# Nanobody edits against a Halorhodospira TonB C-terminal domain-containing protein

Target sequence: MDQEREAQRQQQLDDERQRLQQERQQAEEQQRLEGLQNRYMRAIADSVESSWSRPRGTPEGLEAVIRVSFTRDGTVRRVEVVDGSGDSGFDRSVEQAVHRASPVPFPDSDEAALQQRMSTITFRFAPDRS

Starting nanobody: EVQLVESGGGLVQPGGSLRLSCVGSGRTFMIIAYGWYRQAPGQEPEFLARIITERNINYADSVKGRFTISRDLAKSTVYLQMDYLKPEDTAVYYCNAQLGITDSEAWGQGTQVTVSS

Here is the predicted structure of the unmutated complex.
């Protein structure tokens, strides 16, 4: 009767509270993983830039888009110039910088899903515009 | 996280021009390509243009010669110059960014373009 309806209402409120708490926890974990991914992407880009040597006679303002694959420990497995600068010396120098940066900062086994997601990345290398 | 905000839409007469802007914010160093799409009511989304670098720009046949994509990397901004607009160009226009992770994309909320006399 009245007490039974109040108990059902209370159970529905408890169920709703639990659902909202689960949604909050999922959102917090997603934000954490996105933050961690961004930190590694930045660290990898910085490592490549630090390893890069400007070729003599190369115009300023060149850029290239590079795809890189890694082993699970961050060792560079493959480098591909997806969109080159128009200057082969520049493009080769960027490929060499990627290899010199190996192994890069990389997620370890505690973040296996992120390791898998980052096994191949693509980034723009534009040393005069960063 | 990358956030994209379009602007520059509005009402324009046939034959007119509009310039759309899309400003990226957040972790914009992760953006490797920008694109523009549109969707009219009851229609499937349509690819319009993509820019990776100044040397790699692609257009859909339906807009080639009338639309021009460009970018300003310092401002994290991409543009779509739309000329000789037709009533068929009426749609919501969306900015898109490809990120440096496979299958990762960011989308704007869209801006309405209406071409009507």
């Amino acid at each position: 009767m009245d007490q039974e309806r109040e108990a059902q209402r209370q159970q529905q409120l408890d169920d709703e509270r639990q659902r909202l708490q689960q949604e909050r926890q999922q959102a917090e974990e997603q934000q954490r993983l996105e933050g961690l991914q961004n930190r590694y992407m930045r660290a990898i880009a910085d490592s490549v830039e630090s390893s890069w040597s400007r070729p003599r006679g190369t115009p300023e303002g060149l850029e290239a888009v590079i795809r890189v694959s890694f082993t699970r420990d961050g060792t560079v497995r493959r480098v591909e110039v997806v969109d080159g600068s128009g200057d082969s010396g520049f493009d080769r120098s960027v490929e060499q910088a990627v290899h010199r940066a190996s192994p890069v900062p990389f997620p370890d086994s505690d973040e296996a899903a992120l390791q898998q997601r980052m096994s191949t990345i693509t980034f723009r290398f534009a040393p005069d515009r960063s | 996280e990358v956030q994209l905000v379009e602007s520059g839409g509005g009402l324009v007469q046939p034959g007119g021009s509009l310039r759309l802007s899309c400003v990226g914010s957040g972790r914009t160093f992760m953006i490797i390509a920008y694109g523009w799409y549109r969707q009219a009511p009851g229609q499937e989304p349509e690819f319009l243009a993509r820019i990776i670098t100044e040397r790699n720009i692609n257009y859909a046949d339906s807009v080639k010669g009338r639309f021009t994509i460009s970018r300003d990397l310092a401002k994290s901004t991409v543009y779509l110059q739309m000329d000789y607009l037709k009533p068929e160009d009426t749609a919501v226009y969306y900015c898109n960014a490809q990120l440096g992770i496979t299958d990762s994309e960011a989308w704007g909320q869209g801006t309405q373009v209406t071409v009507s006399s």

The site on the target spans helical residues (Gln37, Asn38, Met41, Arg42, Ala45, Arg117), strand residues (Val65, Asp83, Thr120 to Arg124) and loops bearing Glu63 and Arg129. All structures and binding outcomes here come from computation, not experiment. Numbering is sequential along each chain, without an antibody scheme. Residues belong to the nanobody unless marked as the target's.

## 1. p.Tyr34Trp

Tyr34, in CDR1, makes no consistent target contact. Predicted affinity declines from the starting design, which is kept. The variant has no reliable pose, and the contacts do not explain why.

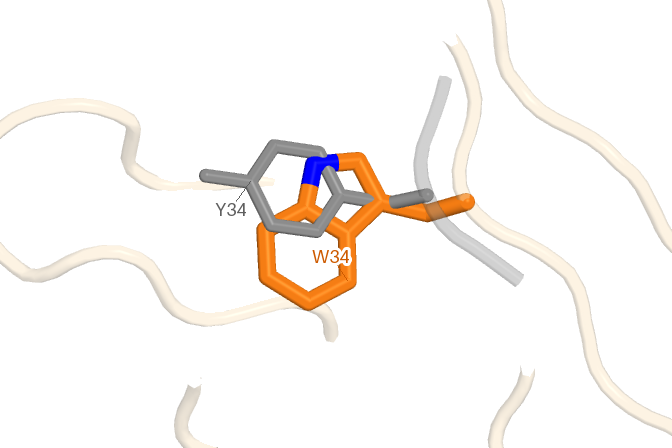
Close-up of p.Tyr34Trp, with no target residue near enough to draw; throughout, old side chains are gray, new ones orange and target residues blue. The close-ups each come from a single predicted structure, whose polar contacts are dashed; the description keeps to bonds found in a majority of the models.

## 2. p.Gly100Lys

Gly100, in CDR3, forms a backbone-to-backbone hydrogen bond with target Thr122. As a result of the edit, predicted affinity decreases, and lysine is dropped. No dependable pose emerges; a long, charged side chain may fit poorly where the backbones meet.

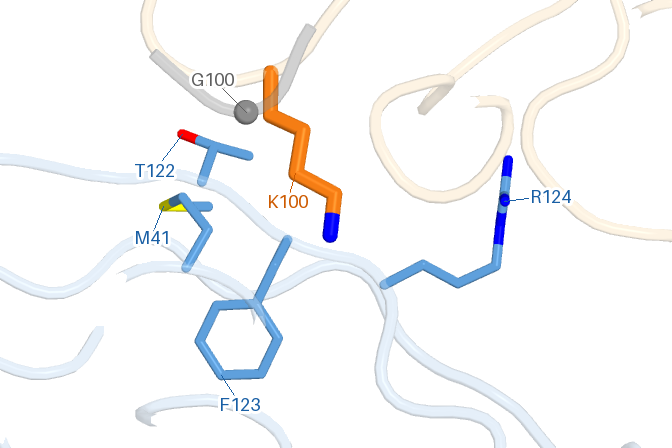
p.Gly100Lys with target Met41, Thr122, Phe123 and Arg124.

## 3. p.Gly100Ser + p.Ile101Val

Gly100 bonds to target Thr122, while Ile101 rests against target Gln37, Met41 and Arg117. With these edits, the starting design is predicted to be outperformed, and both carry forward. Ser100 keeps the backbone bond and adds another through its hydroxyl, while the shorter Val101 loses target Met41. This comparison cannot separate their contributions.

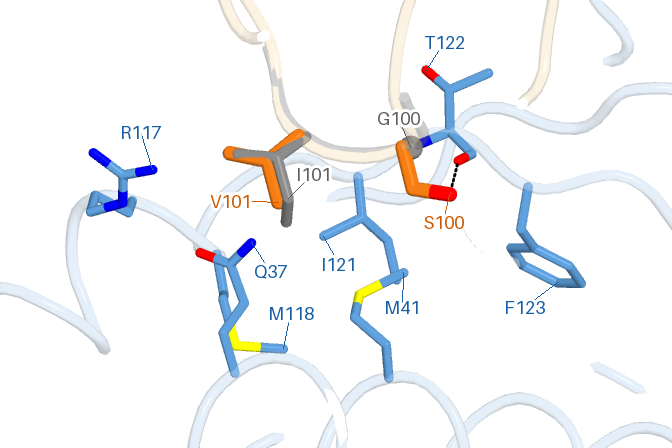
p.Gly100Ser + p.Ile101Val with target Gln37, Met41, Arg117 and Thr122.

## 4. p.Ile31Tyr

Ile31, in CDR1, only grazes target Arg124. Predicted affinity improves over the best design so far, and Tyr31 is retained. Its backbone bonds to target Arg124, while Phe29 gains a backbone bond to that residue and reaches target Ala45. Although Arg27 and Ile52 lose some packing, the loop appears to settle more favorably against the strand.

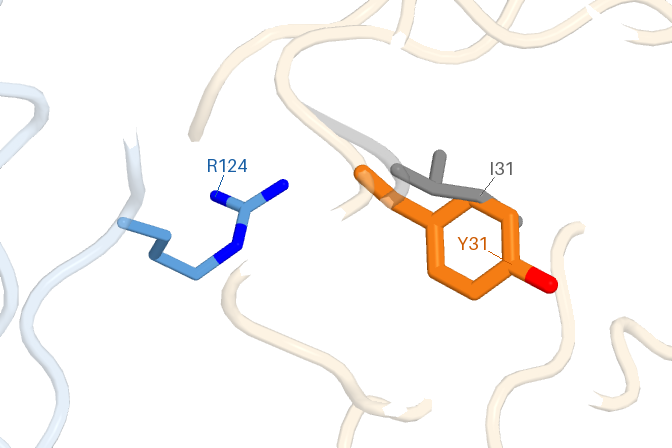
p.Ile31Tyr with target Arg124.

## 5. p.Thr53Val

Thr53, in CDR2, lies against target Glu63 and hydrogen-bonds to target Asp83. The edit lowers predicted affinity and is discarded. Valine has a similar shape and still contacts target Glu63, but lacks the hydroxyl. Losing that bond probably outweighs the gains nearby, which include a salt bridge from Arg55 to target Asp83.

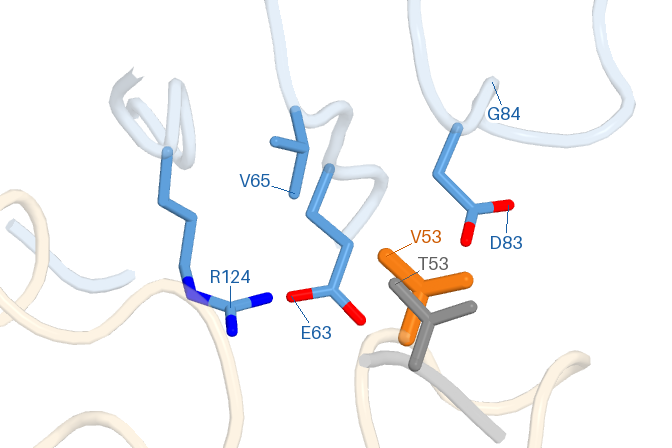
p.Thr53Val with target Glu63, Val65 and Asp83.

## 6. p.Thr53Arg

This edit again replaces the threonine contacting target Glu63 and Asp83. The best design so far is predicted to remain much the better binder. The variant cannot be placed with confidence. Despite its complementary charge, arginine is probably too long to reproduce threonine's close-range bond.

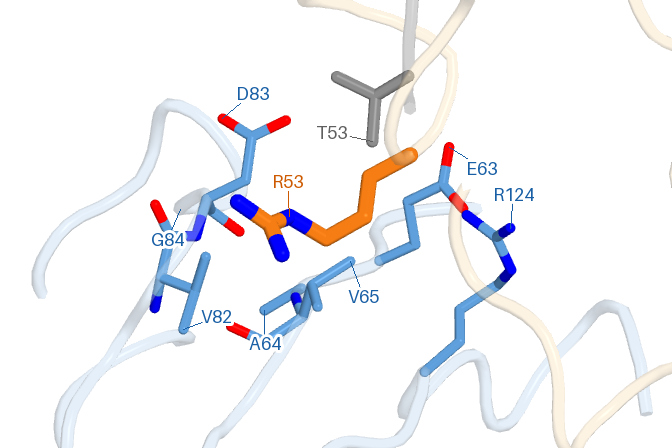
p.Thr53Arg, overlaid on the earlier design's pose, with target Glu63, Val65 and Asp83.

## 7. p.Ser100Ile

Ser100 touches target Met41 and bonds to the backbone of target Thr122. Predicted affinity declines sharply, so serine stays. As with lysine, no reliable pose is found, suggesting that this position has room only for small residues.

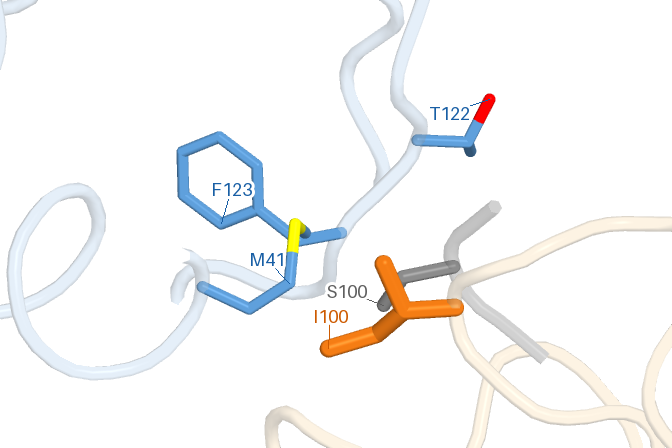
p.Ser100Ile with target Met41, Thr122 and Phe123.

## 8. p.Arg27Asp + p.Ile32Trp + p.Thr102Ile

In CDR1, Arg27 meets the like-charged target Arg42, and Ile32 contacts target Thr122 and Phe123. In CDR3, Thr102 brushes target Thr120. Predicted affinity roughly holds, and the edits are not kept. Asp27 forms a salt bridge with target Arg42, and Ile102 packs against target Thr120. Trp32 contacts target Val65 and Thr122 and bonds through its backbone to target Arg124. These contacts bring no clear net benefit, though opposing effects could cancel.

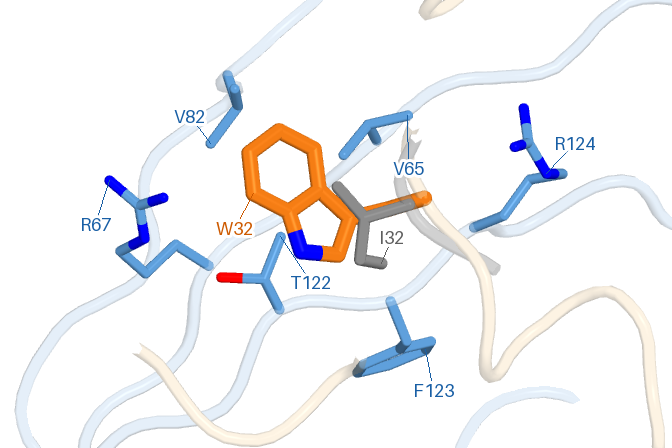
p.Ile32Trp with target Val65, Thr122, Phe123 and Arg124.

## 9. p.Phe29Trp + p.Ala33Asp

Phe29 lies across target Met41, Arg42 and Ala45 and shares a backbone bond with target Arg124, which Ala33 scarcely reaches. The best design so far is predicted to bind far better than this variant and stays. Both new residues keep their predecessors' contacts, leaving the loss unexplained. Either the larger ring or the added charge could be responsible.

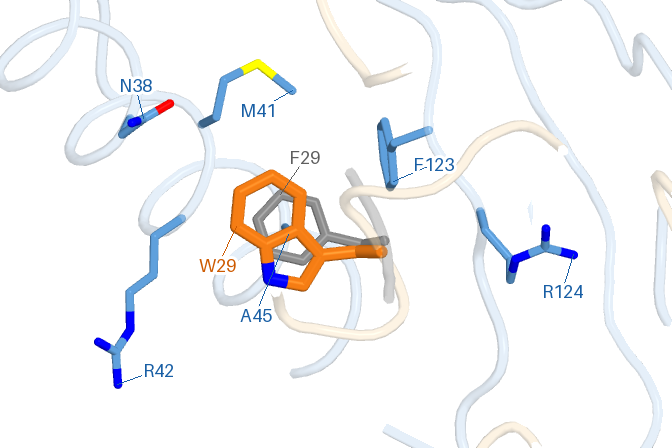
p.Phe29Trp with target Met41, Arg42, Ala45 and Arg124.

## 10. p.Glu54Ala

Glu54, in CDR2, sits near the similarly negative target Glu63. Predicted affinity improves, and Ala54 carries forward. Its backbone bonds to target Glu63, while Thr53 gains packing with target Asp83 and Arg55 with target Ser85. Removing the repulsion likely lets CDR2 sit closer to this acidic patch.

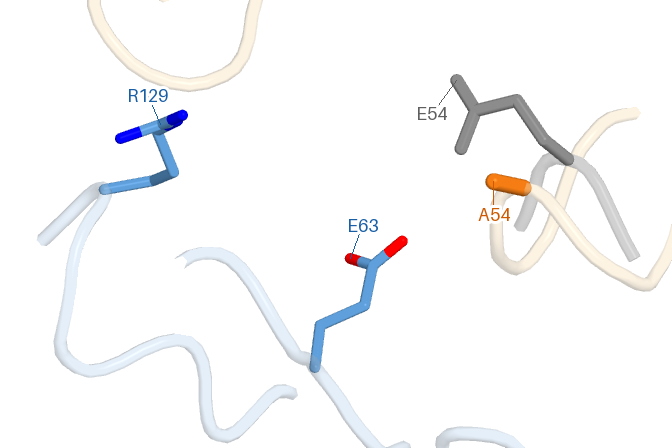
p.Glu54Ala with target Glu63 and Arg129.

## 11. p.Ile52Asn

Ile52, in CDR2, leans on target Asp83 and bonds through its backbone to target Arg124. The edit greatly decreases predicted affinity and is dropped. The variant has no trustworthy pose; isoleucine's branched, nonpolar shape may support the loop in a way asparagine cannot.

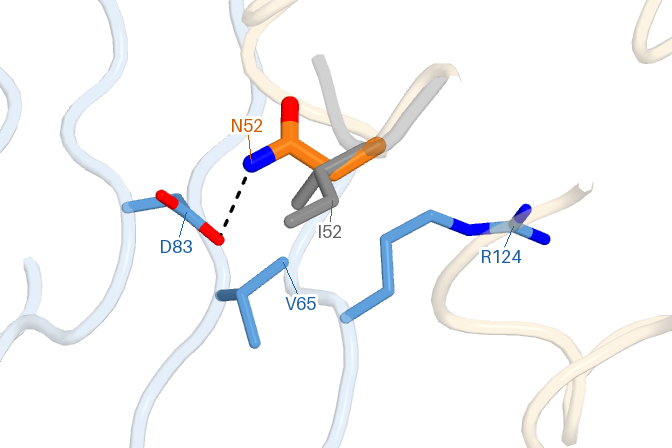
p.Ile52Asn with target Val65, Asp83 and Arg124.

## 12. p.Arg27Ile

Arg27 remains near the positive target Arg42. With this edit, the best design so far is predicted to be roughly matched, and arginine stays. Ile27 packs against target Arg42, while Phe29 trades that contact for target Phe123. Together with design 8, this suggests that the repulsion costs little.

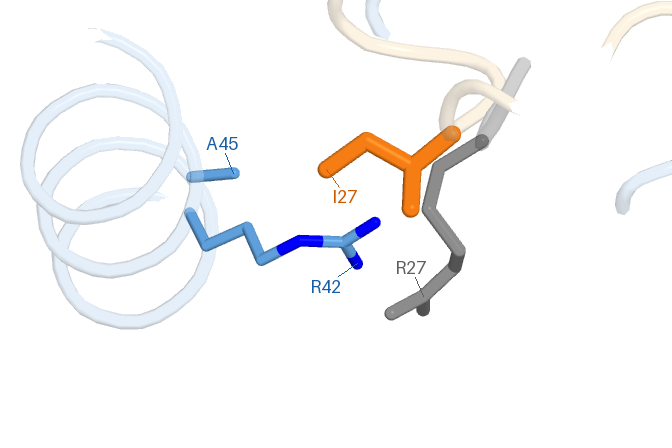
p.Arg27Ile with target Arg42 and Ala45.

## 13. p.Phe29Tyr + p.Ile32Val + p.Tyr34Trp

Phe29 covers target Met41, Arg42 and Ala45, and Ile32 contacts target Thr122. Both bond through their backbones to target Arg124, which Tyr34 only skims. Predicted affinity improves, and all three edits are retained. Tyr29 and Val32 preserve the earlier contacts, while Trp34 packs against target Arg124. An indole suits arginine's flat, charged end, but no edit is isolated here. Trp34 was unfavorable in design 1, so its effect probably depends on its surroundings.

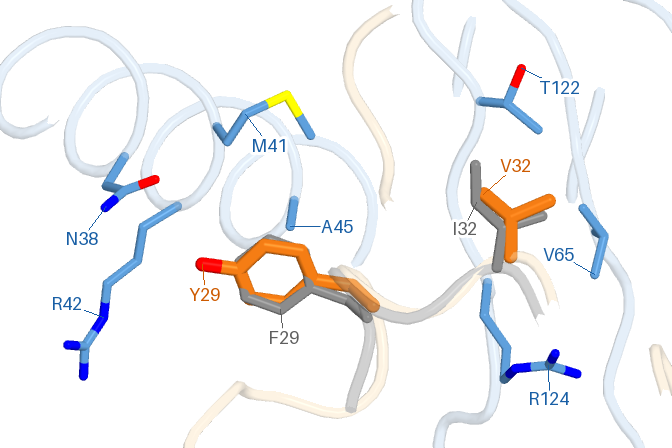
p.Phe29Tyr + p.Ile32Val with target Met41, Arg42, Ala45, Thr122 and Arg124.

## 14. p.Ile52Leu + p.Thr53Val + p.Ser104Arg

Ile52 contacts target Val65, Asp83 and Arg124, and Thr53 engages target Glu63 and Asp83. Ser104, in CDR3, lightly touches target Arg117. Predicted affinity falls steeply, and the edits are discarded. No credible pose remains. Val53 was already unfavorable alone, but leucine's different branching or a positive charge near target Arg117 may contribute.

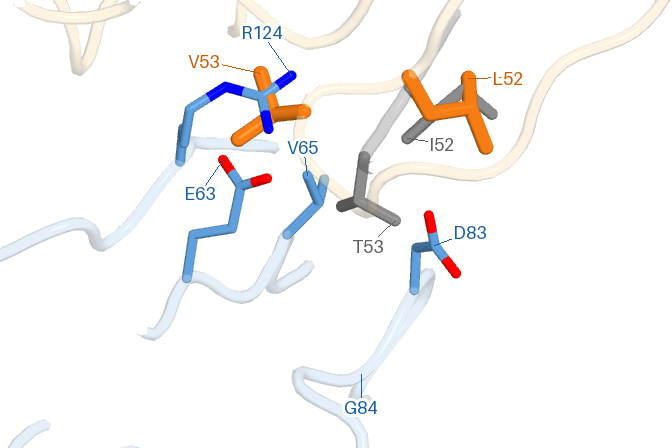
p.Ile52Leu + p.Thr53Val, overlaid on the earlier design's pose, with target Glu63, Val65, Asp83 and Arg124.

## 15. p.Ser100Gly

Ser100 still touches target Met41 and bonds to target Thr122 through both backbone and hydroxyl. The variant is predicted to roughly match the best design so far, which is kept. Gly100 retains only the backbone bond, and Thr102 gains contact with target Arg117. Small size thus seems more important than the hydroxyl, hinting that Val101 mattered in design 3.

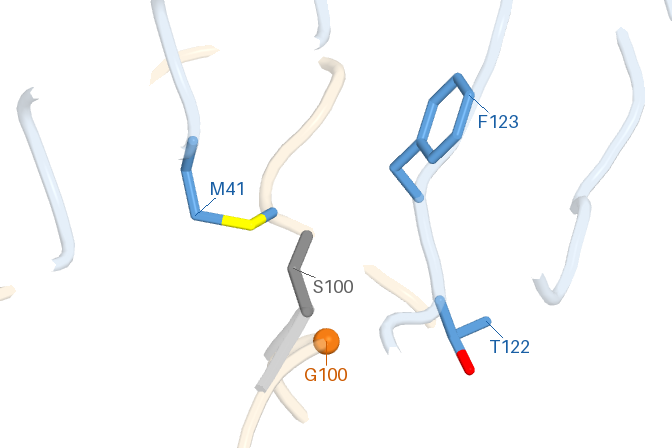
p.Ser100Gly with target Met41, Thr122 and Phe123.

## 16. p.Tyr29Trp + p.Trp34Gln

Tyr29 spans target Met41, Arg42 and Ala45 and bonds to target Arg124, against which Trp34 rests. Predicted affinity declines steeply, and neither edit is kept. Trp29 preserves the contacts, but Gln34 makes no lasting ones. Framework Leu73 also loses target Arg124, and Ser100 loses target Met41. Reduced packing may explain the decline, although Trp29 is also suspect after design 9.

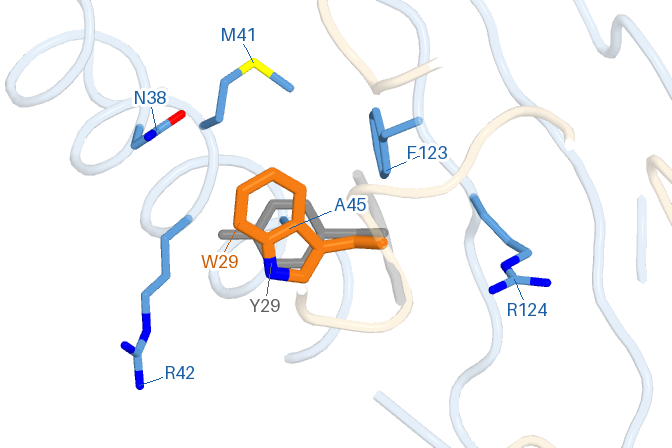
p.Tyr29Trp with target Met41, Arg42, Ala45 and Arg124.

## What the target favors

Design 13 is the overall best, with a confidently modelled interface and far better predicted binding than the start. It carries p.Phe29Tyr + p.Ile31Tyr + p.Ile32Val + p.Tyr34Trp + p.Glu54Ala + p.Gly100Ser + p.Ile101Val.

Final sequence: EVQLVESGGGLVQPGGSLRLSCVGSGRTYMYVAWGWYRQAPGQEPEFLARIITARNINYADSVKGRFTISRDLAKSTVYLQMDYLKPEDTAVYYCNAQLSVTDSEAWGQGTQVTVSS

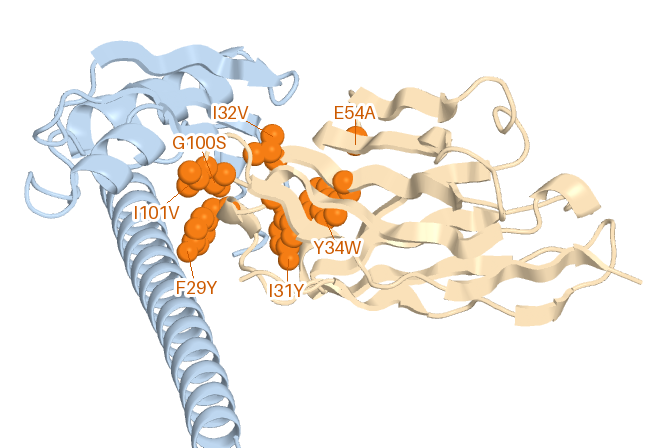
The final complex, with the target pale blue, the nanobody pale orange and side chains that differ from the start as orange spheres.

The predictions favor backbone hydrogen bonds to the target's strand: from nanobody positions 29, 31, 32 and 52 to target Arg124, and from position 100 to target Thr122. Position 100 suits glycine or serine, beside a nonpolar Val101 facing the helices. In CDR1, they favor Tyr31 and phenylalanine or tyrosine at 29, with Trp34 supported only in combination. At the acidic patch, they favor Ile52, the hydroxyl of Thr53 and a small, neutral residue at 54. Position 27 appears tolerant.

The predictions weigh against bulk at 100, asparagine at 52, valine or arginine at 53, and glutamate at 54. Tryptophan at 29 warrants caution, though it is never tested alone.